Tuning a minibinder against an SCP2 domain

The surface this binder covers is a mostly helical patch on an SCP2 domain-containing protein from Actinomycetes. Methionines and leucines give it a nonpolar middle, a neighboring threonine and histidine offer hydrogen bonds, and arginines and aspartates line the edges.

The target sequence, which may be one domain of the protein, is: MTPAVLRDLVNADEALVRRGRLVRGTVRIDVGGERWYLTIEQGRIAEAGTEVPGGAQTRLSLSAGQEEWDAFWEAEPRPGHHDLMALLRRRVLTVEGDTHLFMSHLRYIKDVLEKPRSVATRRIPS

The starting minibinder, 84 residues long, is: RKYSIKEVTESVLNFIIYKAPDMSPKDKKEFKKELRKIIEKNGSSSDDSKLRKDLKKLMKKYIPNMSDSDFKFVIDLVIKSIKQ

Predicted starting complex, target first:
Amino acid sequence: MTPAVLRDLVNADEALVRRGRLVRGTVRIDVGGERWYLTIEQGRIAEAGTEVPGGAQTRLSLSAGQEEWDAFWEAEPRPGHHDLMALLRRRVLTVEGDTHLFMSHLRYIKDVLEKPRSVATRRIPS
Amino acid sequence: RKYSIKEVTESVLNFIIYKAPDMSPKDKKEFKKELRKIIEKNGSSSDDSKLRKDLKKLMKKYIPNMSDSDFKFVIDLVIKSIKQ
Repeated sequence: MTPAVLRDLVNADEALVRRGRLVRGTVRIDVGGERWYLTIEQGRIAEAGTEVPGGAQTRLSLSAGQEEWDAFWEAEPRPGHHDLMALLRRRVLTVEGDTHLFMSHLRYIKDVLEKPRSVATRRIPS
Repeated sequence: RKYSIKEVTESVLNFIIYKAPDMSPKDKKEFKKELRKIIEKNGSSSDDSKLRKDLKKLMKKYIPNMSDSDFKFVIDLVIKSIKQ
């Protein structure tokens, strides 16, 4: 999964983009040791990459280890790995910055971060 | 204050609905009204103790089934939002 792929997945979902129509600014996602910057304009991800974007201050950061994101992005995540609130409760996800942006648009942010599941390889039941 | 009391009230309500999706429209309206009063009364105080007490009382009224650790986690995020 890369920031560019996440951008394309989000922008292809018109209902999701409309849900985020009041969302603007740069959100940082820390995926283990790698920083992903998503610049959002009216719910559409205008820029996505690992370089600090020019011109816009990062409004919000969400940080977790690589293994936690891997488990979260499975097609059918296990209980405790399936929901941003579960990750926050377990203290394996940290939210910093503009908590109003996070709380006001929680459904949009959740749906954006869940998009990698749509291209995840379905696990074969054992 | 970076956000108005109305804006903070709406963002906190939206977060609470995510934690308590079964709230009726009537309960959401009453929760929002009580939440706004709490923020107006104590949201600007340098001491958070009264604000924490009032928020805990309000949340226990409408979301009684959350654990004490979940209440603390939610209240900590809500206060951070109120104080921005």

The binder's helix 1 lies along target residues His100, Met103, Ser104 and Met85, its helix 4 runs from the target's Arg89 to Thr99, and both of its ends sit near the target loop carrying Asp98. Each round mutates the baseline, meaning the best binder design so far, and is compared with it. All structures and outcomes here are computed predictions, and none has been checked by experiment.

Round 1 makes Ser11→Ala, and predicted affinity is essentially unchanged. In helix 1, the serine hydrogen-bonds to target His100 and touches Ser104. Alanine gives up that bond but nestles against His100, Met103 and Ser104, while binder Gln84 loses its bond to the backbone of target Thr99. The new packing may offset the lost polar contacts. The baseline stays.

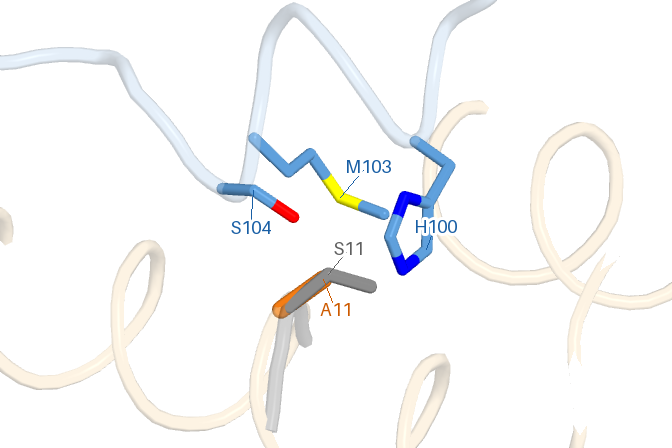
Ser11→Ala beside target His100, Met103 and Ser104, with the old side chain gray, the new one orange and target residues blue. Here and below, any dashes link polar atoms that lie close in one sampled model; some don't hold up in repeat predictions, and the text doesn't count them.

Round 2, Phe15→Leu, gives a poorer predicted binder. The phenylalanine ring reaches from helix 1 across the target's Met85, Met103 and Leu106, whereas leucine reaches only Met103. The smaller side chain probably leaves part of this nonpolar patch uncovered, and it is not kept.

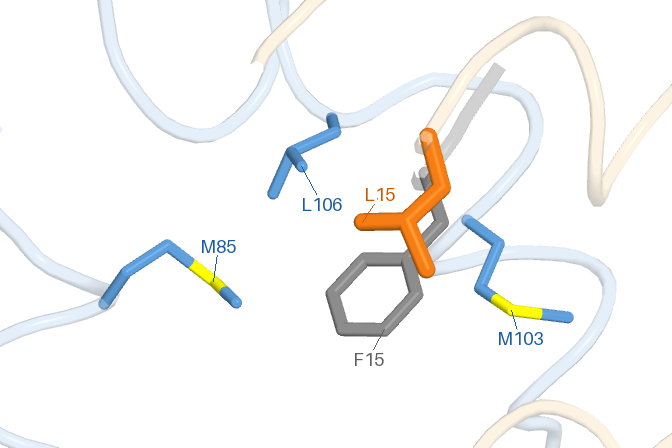
Phe15→Leu with target Met85, Met103 and Leu106.

With Phe15→Leu/Lys80→Gln/Gln84→Arg in round 3, the design is far less likely to bind, by the model. In the baseline, Lys80 of helix 4 rests on target Thr99, and the terminal Gln84 hydrogen-bonds to Thr99 and the Gly97 backbone. The variant cannot be placed reliably on the target, so there are no new contacts to explain the drop, and it is discarded.

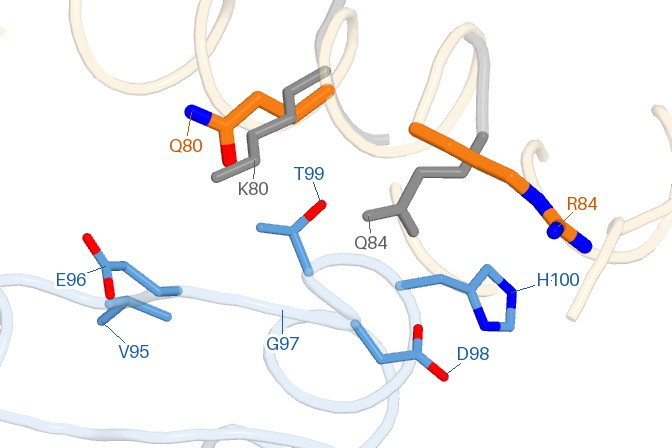
Gln84→Arg and Lys80→Gln beside the target stretch from Val95 to His100.

Round 4 tries Phe15→Leu/Ser81→Ala/Gln84→Leu, which is predicted to boost binding. Leu15 again touches only target Met103. Ala81 in helix 4 keeps the backbone hydrogen bond to target Thr99, but trades the serine's bond to His100 and contact with Met103 for packing against His100. Leu84 lies against target Asp98 in place of the glutamine's hydrogen bonds. Elsewhere, binder Leu77 gains a backbone bond to Thr99, and binder Lys2 comes near the like charge of target Arg59. Since Leu15 alone was unfavorable, the gain presumably comes from position 81, 84 or both. All three mutations enter the baseline.

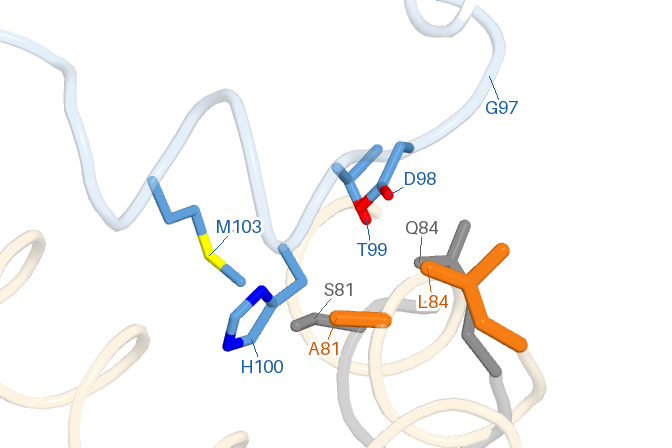
Gln84→Leu and Ser81→Ala with target Asp98, Thr99, His100 and Met103.

In round 5, Leu84→Ile, predicted affinity is much lower. Both isomers sit against target Asp98, so the contacts do not explain the difference. Branching closer to the backbone may fit this terminal site poorly, but that is a guess. Leucine stays.

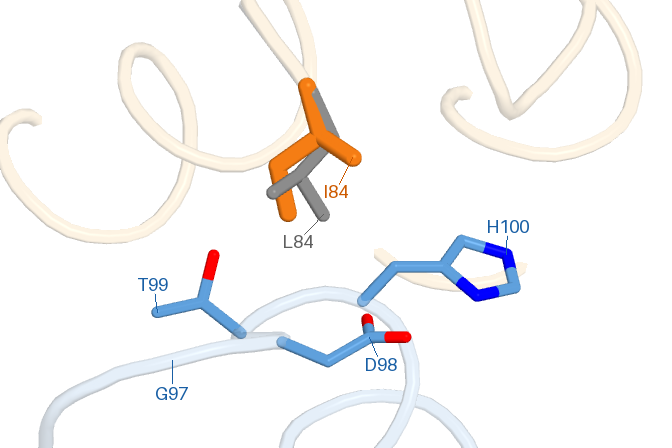
Leu84→Ile near target Gly97, Asp98, Thr99 and His100.

Round 6 combines Glu7→Pro/Asp70→Phe/Ala81→Pro and yields a far poorer predicted binder. In the baseline, the backbones of Glu7 and Ala81 hydrogen-bond to target His100 and Thr99 respectively, and Asp70 in helix 4 forms a salt bridge with target Arg89. No dependable complex emerges for the variant. Prolines could distort both helices and phenylalanine cannot supply the charge, so any of the three might be responsible. None is kept.

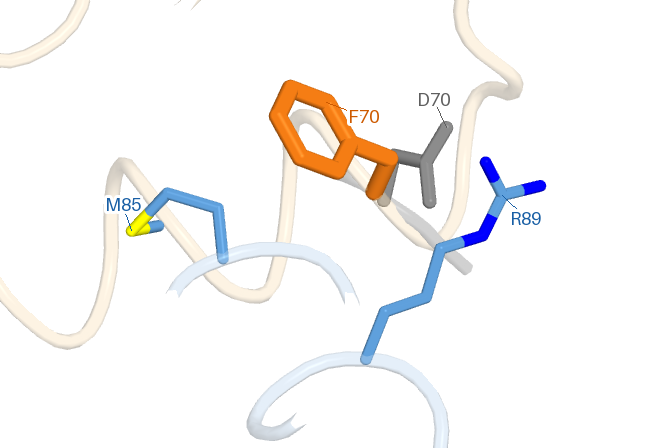
Asp70→Phe with target Met85 and Arg89.

Tyr3→Lys/Asp70→Phe, in round 7, is predicted to diminish binding sharply. Tyr3, in the binder's opening loop, hydrogen-bonds to target Arg59 and Asp98 and leans on Asp98 and His100. Lysine would remove that ring and put a positive charge near Arg59, while Phe70 again forfeits the salt bridge. The variant's placement is uncertain and the two effects cannot be separated. The baseline stands.

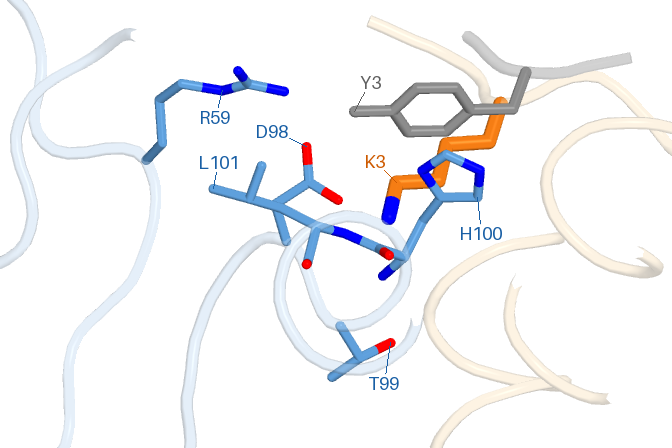
Tyr3→Lys, laid onto the earlier design's pose, with target Arg59, Asp98 and His100.

Round 8 makes Asn14→Asp, and the model finds binding far less likely. From helix 1, the asparagine hydrogen-bonds to the backbone of target Met103 and Ser104. Aspartate has nearly the same shape, but it is charged and cannot donate a hydrogen bond. If the partners are backbone carbonyls, attraction would turn to repulsion, which could explain why no convincing complex is found. Asn14 is retained.

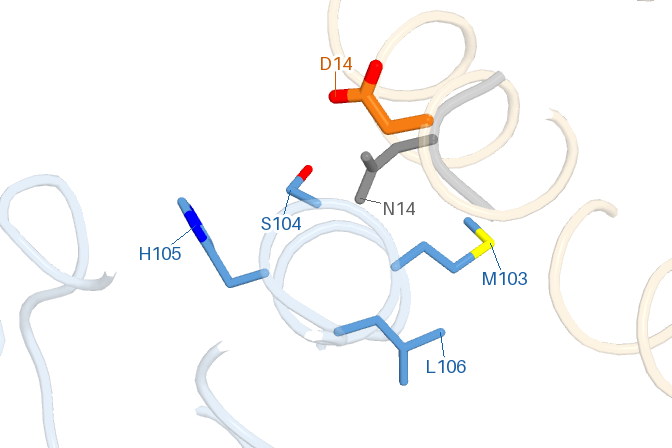
Asn14→Asp, overlaid on the earlier design's pose, beside target Met103 through Leu106.

After Lys80→Tyr in round 9, predicted affinity is far lower. The lysine lies along target Thr99, while the tyrosine variant has no well-defined binding position. A bulky, rigid ring may not fit where a flexible chain does. The mutation is dropped.

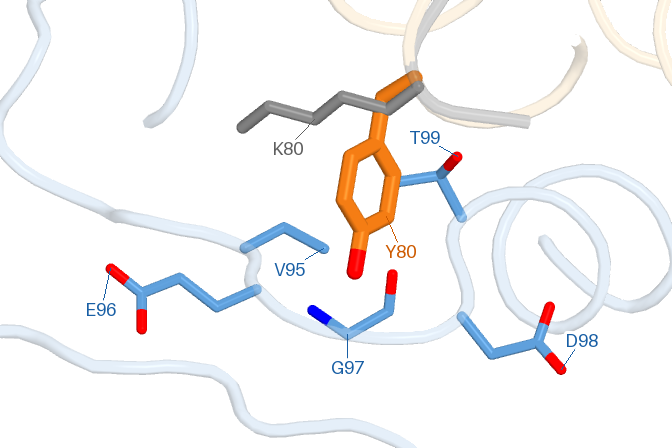
Lys80→Tyr, placed on the earlier design's pose, with target Val95 through Thr99.

Round 10, Glu7→Ser, produces a better predicted binder. This helix 1 position keeps its backbone hydrogen bond to target His100, and the serine side chain now bonds to the same histidine. A short hydroxyl-bearing residue seems to suit this spacing better than a long carboxylate. Ser7 joins the baseline.

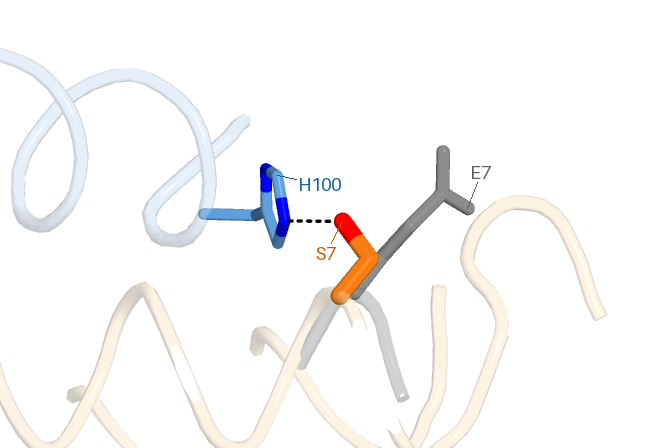
Glu7→Ser next to target His100.

Round 11 pairs Ser11→Ala/Phe73→Ile, and the design is more likely to bind, by the model. In this baseline Ser11 touches target His100, Met103 and Ser104 without a hydrogen bond, and alanine keeps those contacts. In helix 4, Ile73 holds on to target Leu88 and Arg89 but loses the ring's contact with Met85. Ala11 was neutral in round 1, which hints at Ile73, but the background has changed and the contacts show no clear cause. Both are carried forward.

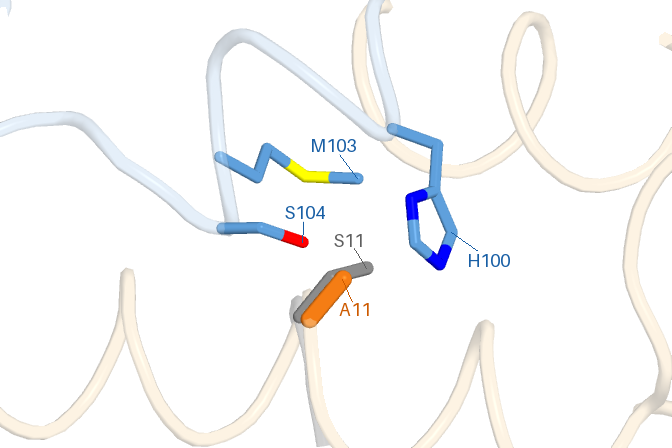
Ser11→Ala among target His100, Met103 and Ser104.

With Lys19→Met in round 12, predicted affinity is higher. The baseline's lysine, in helix 1, sits close to the positive charge of target Arg89. Methionine removes that likely repulsion and settles against target Met85, a good chemical match. Helix 4 also picks up target Arg91, through a backbone hydrogen bond from Ser69 and contact from Ile73. This becomes the baseline.

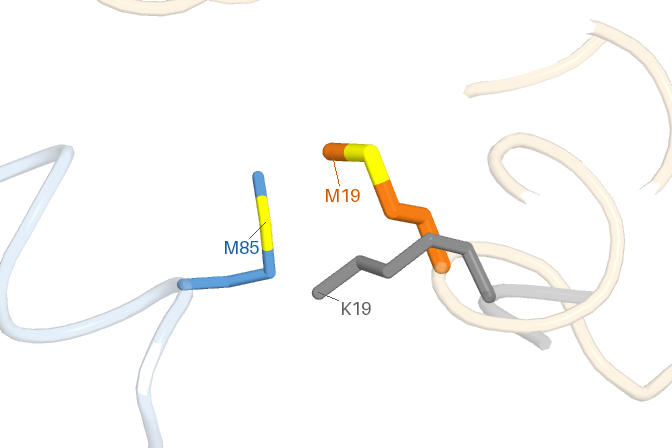
Lys19→Met beside target Met85.

Round 13, Asn65→Gln, leaves the design about as likely to bind, by the model. The asparagine, in a binder loop, only grazes target Arg89, and glutamine makes no lasting contact. Binder Ser69 loses its bond to target Arg91, apparently at little cost. The baseline is unchanged.

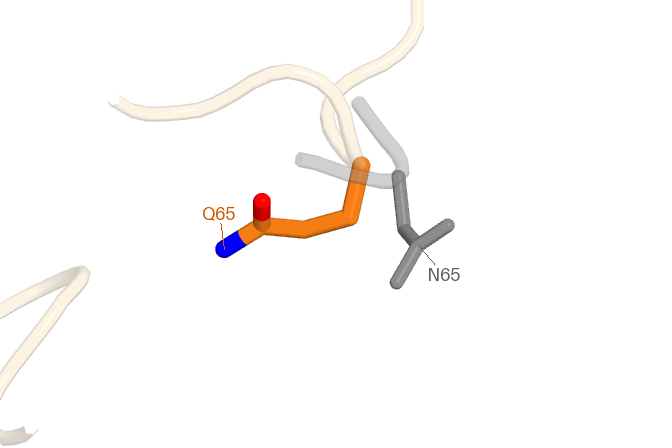
Asn65→Gln, with no target residue close enough to be drawn.

Round 14 brings Leu15→Asp/Asp70→Glu/Lys80→Arg, a much poorer predicted binder. Leu15 now touches target Met85 as well as Met103, so a carboxylate in that nonpolar patch is the natural suspect. The other mutations preserve charge but alter reach and shape beside target Arg89 and Thr99. Without a trustworthy complex their share is unknown, and all three are set aside.

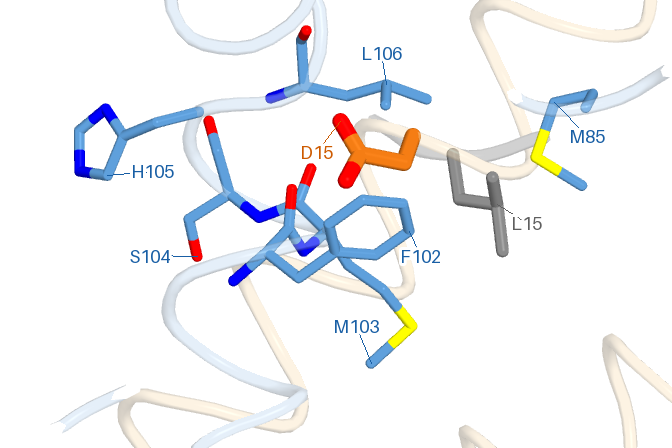
Leu15→Asp, laid onto the earlier design's pose, with target Met85, Met103 and Leu106.

In round 15, Ser7→Leu/Val8→Thr/Val74→Gly is predicted to diminish binding greatly. Leu7 loses the side-chain hydrogen bond to target His100, although Thr8 and Leu84 gain contact with that histidine. Gly74 gives up a faint touch on target Met85 and may loosen helix 4. Consistent with that, binder Ser69 and Ile73 let go of target Arg91, and binder Leu77 loses target Val95. The baseline holds.

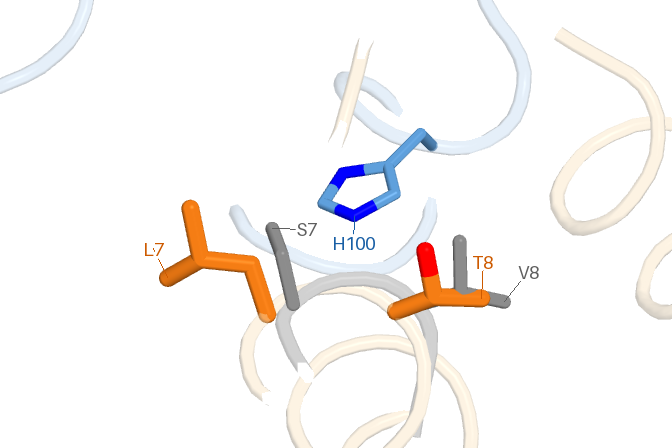
Ser7→Leu and Val8→Thr with target His100.

Round 16 tries Lys80→Asn/Leu84→His, with little change in predicted affinity. Asn80 stays against target Thr99 and adds hydrogen bonds to it and to the Gly97 backbone, while His84 rests on target Asp98 as leucine did. The new bonds may merely replace bonds to water. Neither mutation is adopted.

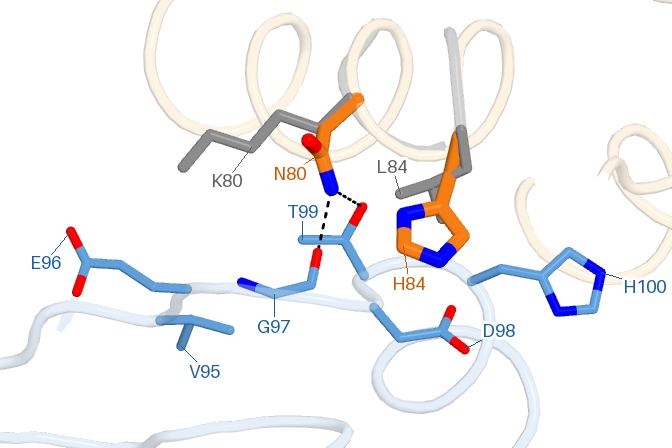
Lys80→Asn and Leu84→His along target Val95 through His100.

Leu15→Met/Leu77→Ala, in round 17, gives a comparable predicted binder. Met15 covers target Met85 and Met103 just as leucine does. In helix 4, Ala77 keeps its hold on target Thr99 but exchanges Val95 and Phe102 for Met103. Binder Ile73 gains target Met85, binder Tyr18 loses its packing against Asp83 and Met85, and the bond from binder Ser69 to target Arg91 disappears. The interface seems to rearrange without net benefit, so the baseline remains.

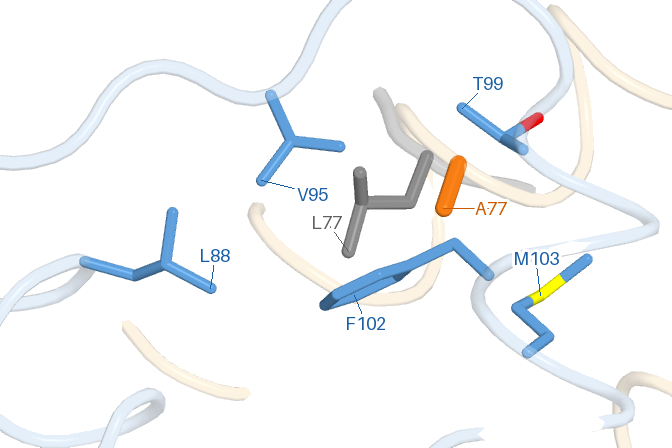
Leu77→Ala with target Leu88, Val95, Thr99, Phe102 and Met103.

The best design overall is the one from round 12, carrying Glu7→Ser/Ser11→Ala/Phe15→Leu/Lys19→Met/Phe73→Ile/Ser81→Ala/Gln84→Leu. It is a far better predicted binder than the start, and its interface is modelled with confidence.

Its sequence is: RKYSIKSVTEAVLNLIIYMAPDMSPKDKKEFKKELRKIIEKNGSSSDDSKLRKDLKKLMKKYIPNMSDSDFKIVIDLVIKAIKL

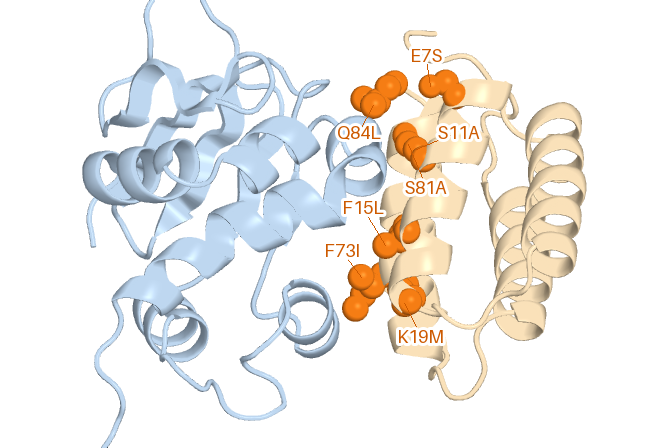
The whole final complex, with the target pale blue, the binder pale orange and side chains that differ from the start as orange spheres.

The predictions favor small binder residues around target His100: a hydrogen-bonding serine at position 7, and alanines at 11 and 81, though each alanine was adopted alongside other changes. Over the target's Met85, Met103 and Leu106, they favor nonpolar or aromatic side chains at binder positions 15, 18 and 19, with Ile73 and Leu77 extending the cover to target Leu88 and Phe102. Leucine at 15 works in combination but was poorer than phenylalanine on its own. The polar anchors worth keeping are binder Asn14 against the target backbone and, on less direct evidence, Tyr3 at target Arg59 and Asp98, and Asp70 at target Arg89.

On the binder, the predictions argue against aspartate at 14, tyrosine at 80, isoleucine in place of leucine at 84, and a positive charge at 19. Charge at 15 and proline or glycine in the contacting helices also look risky, although they were tried only in combinations.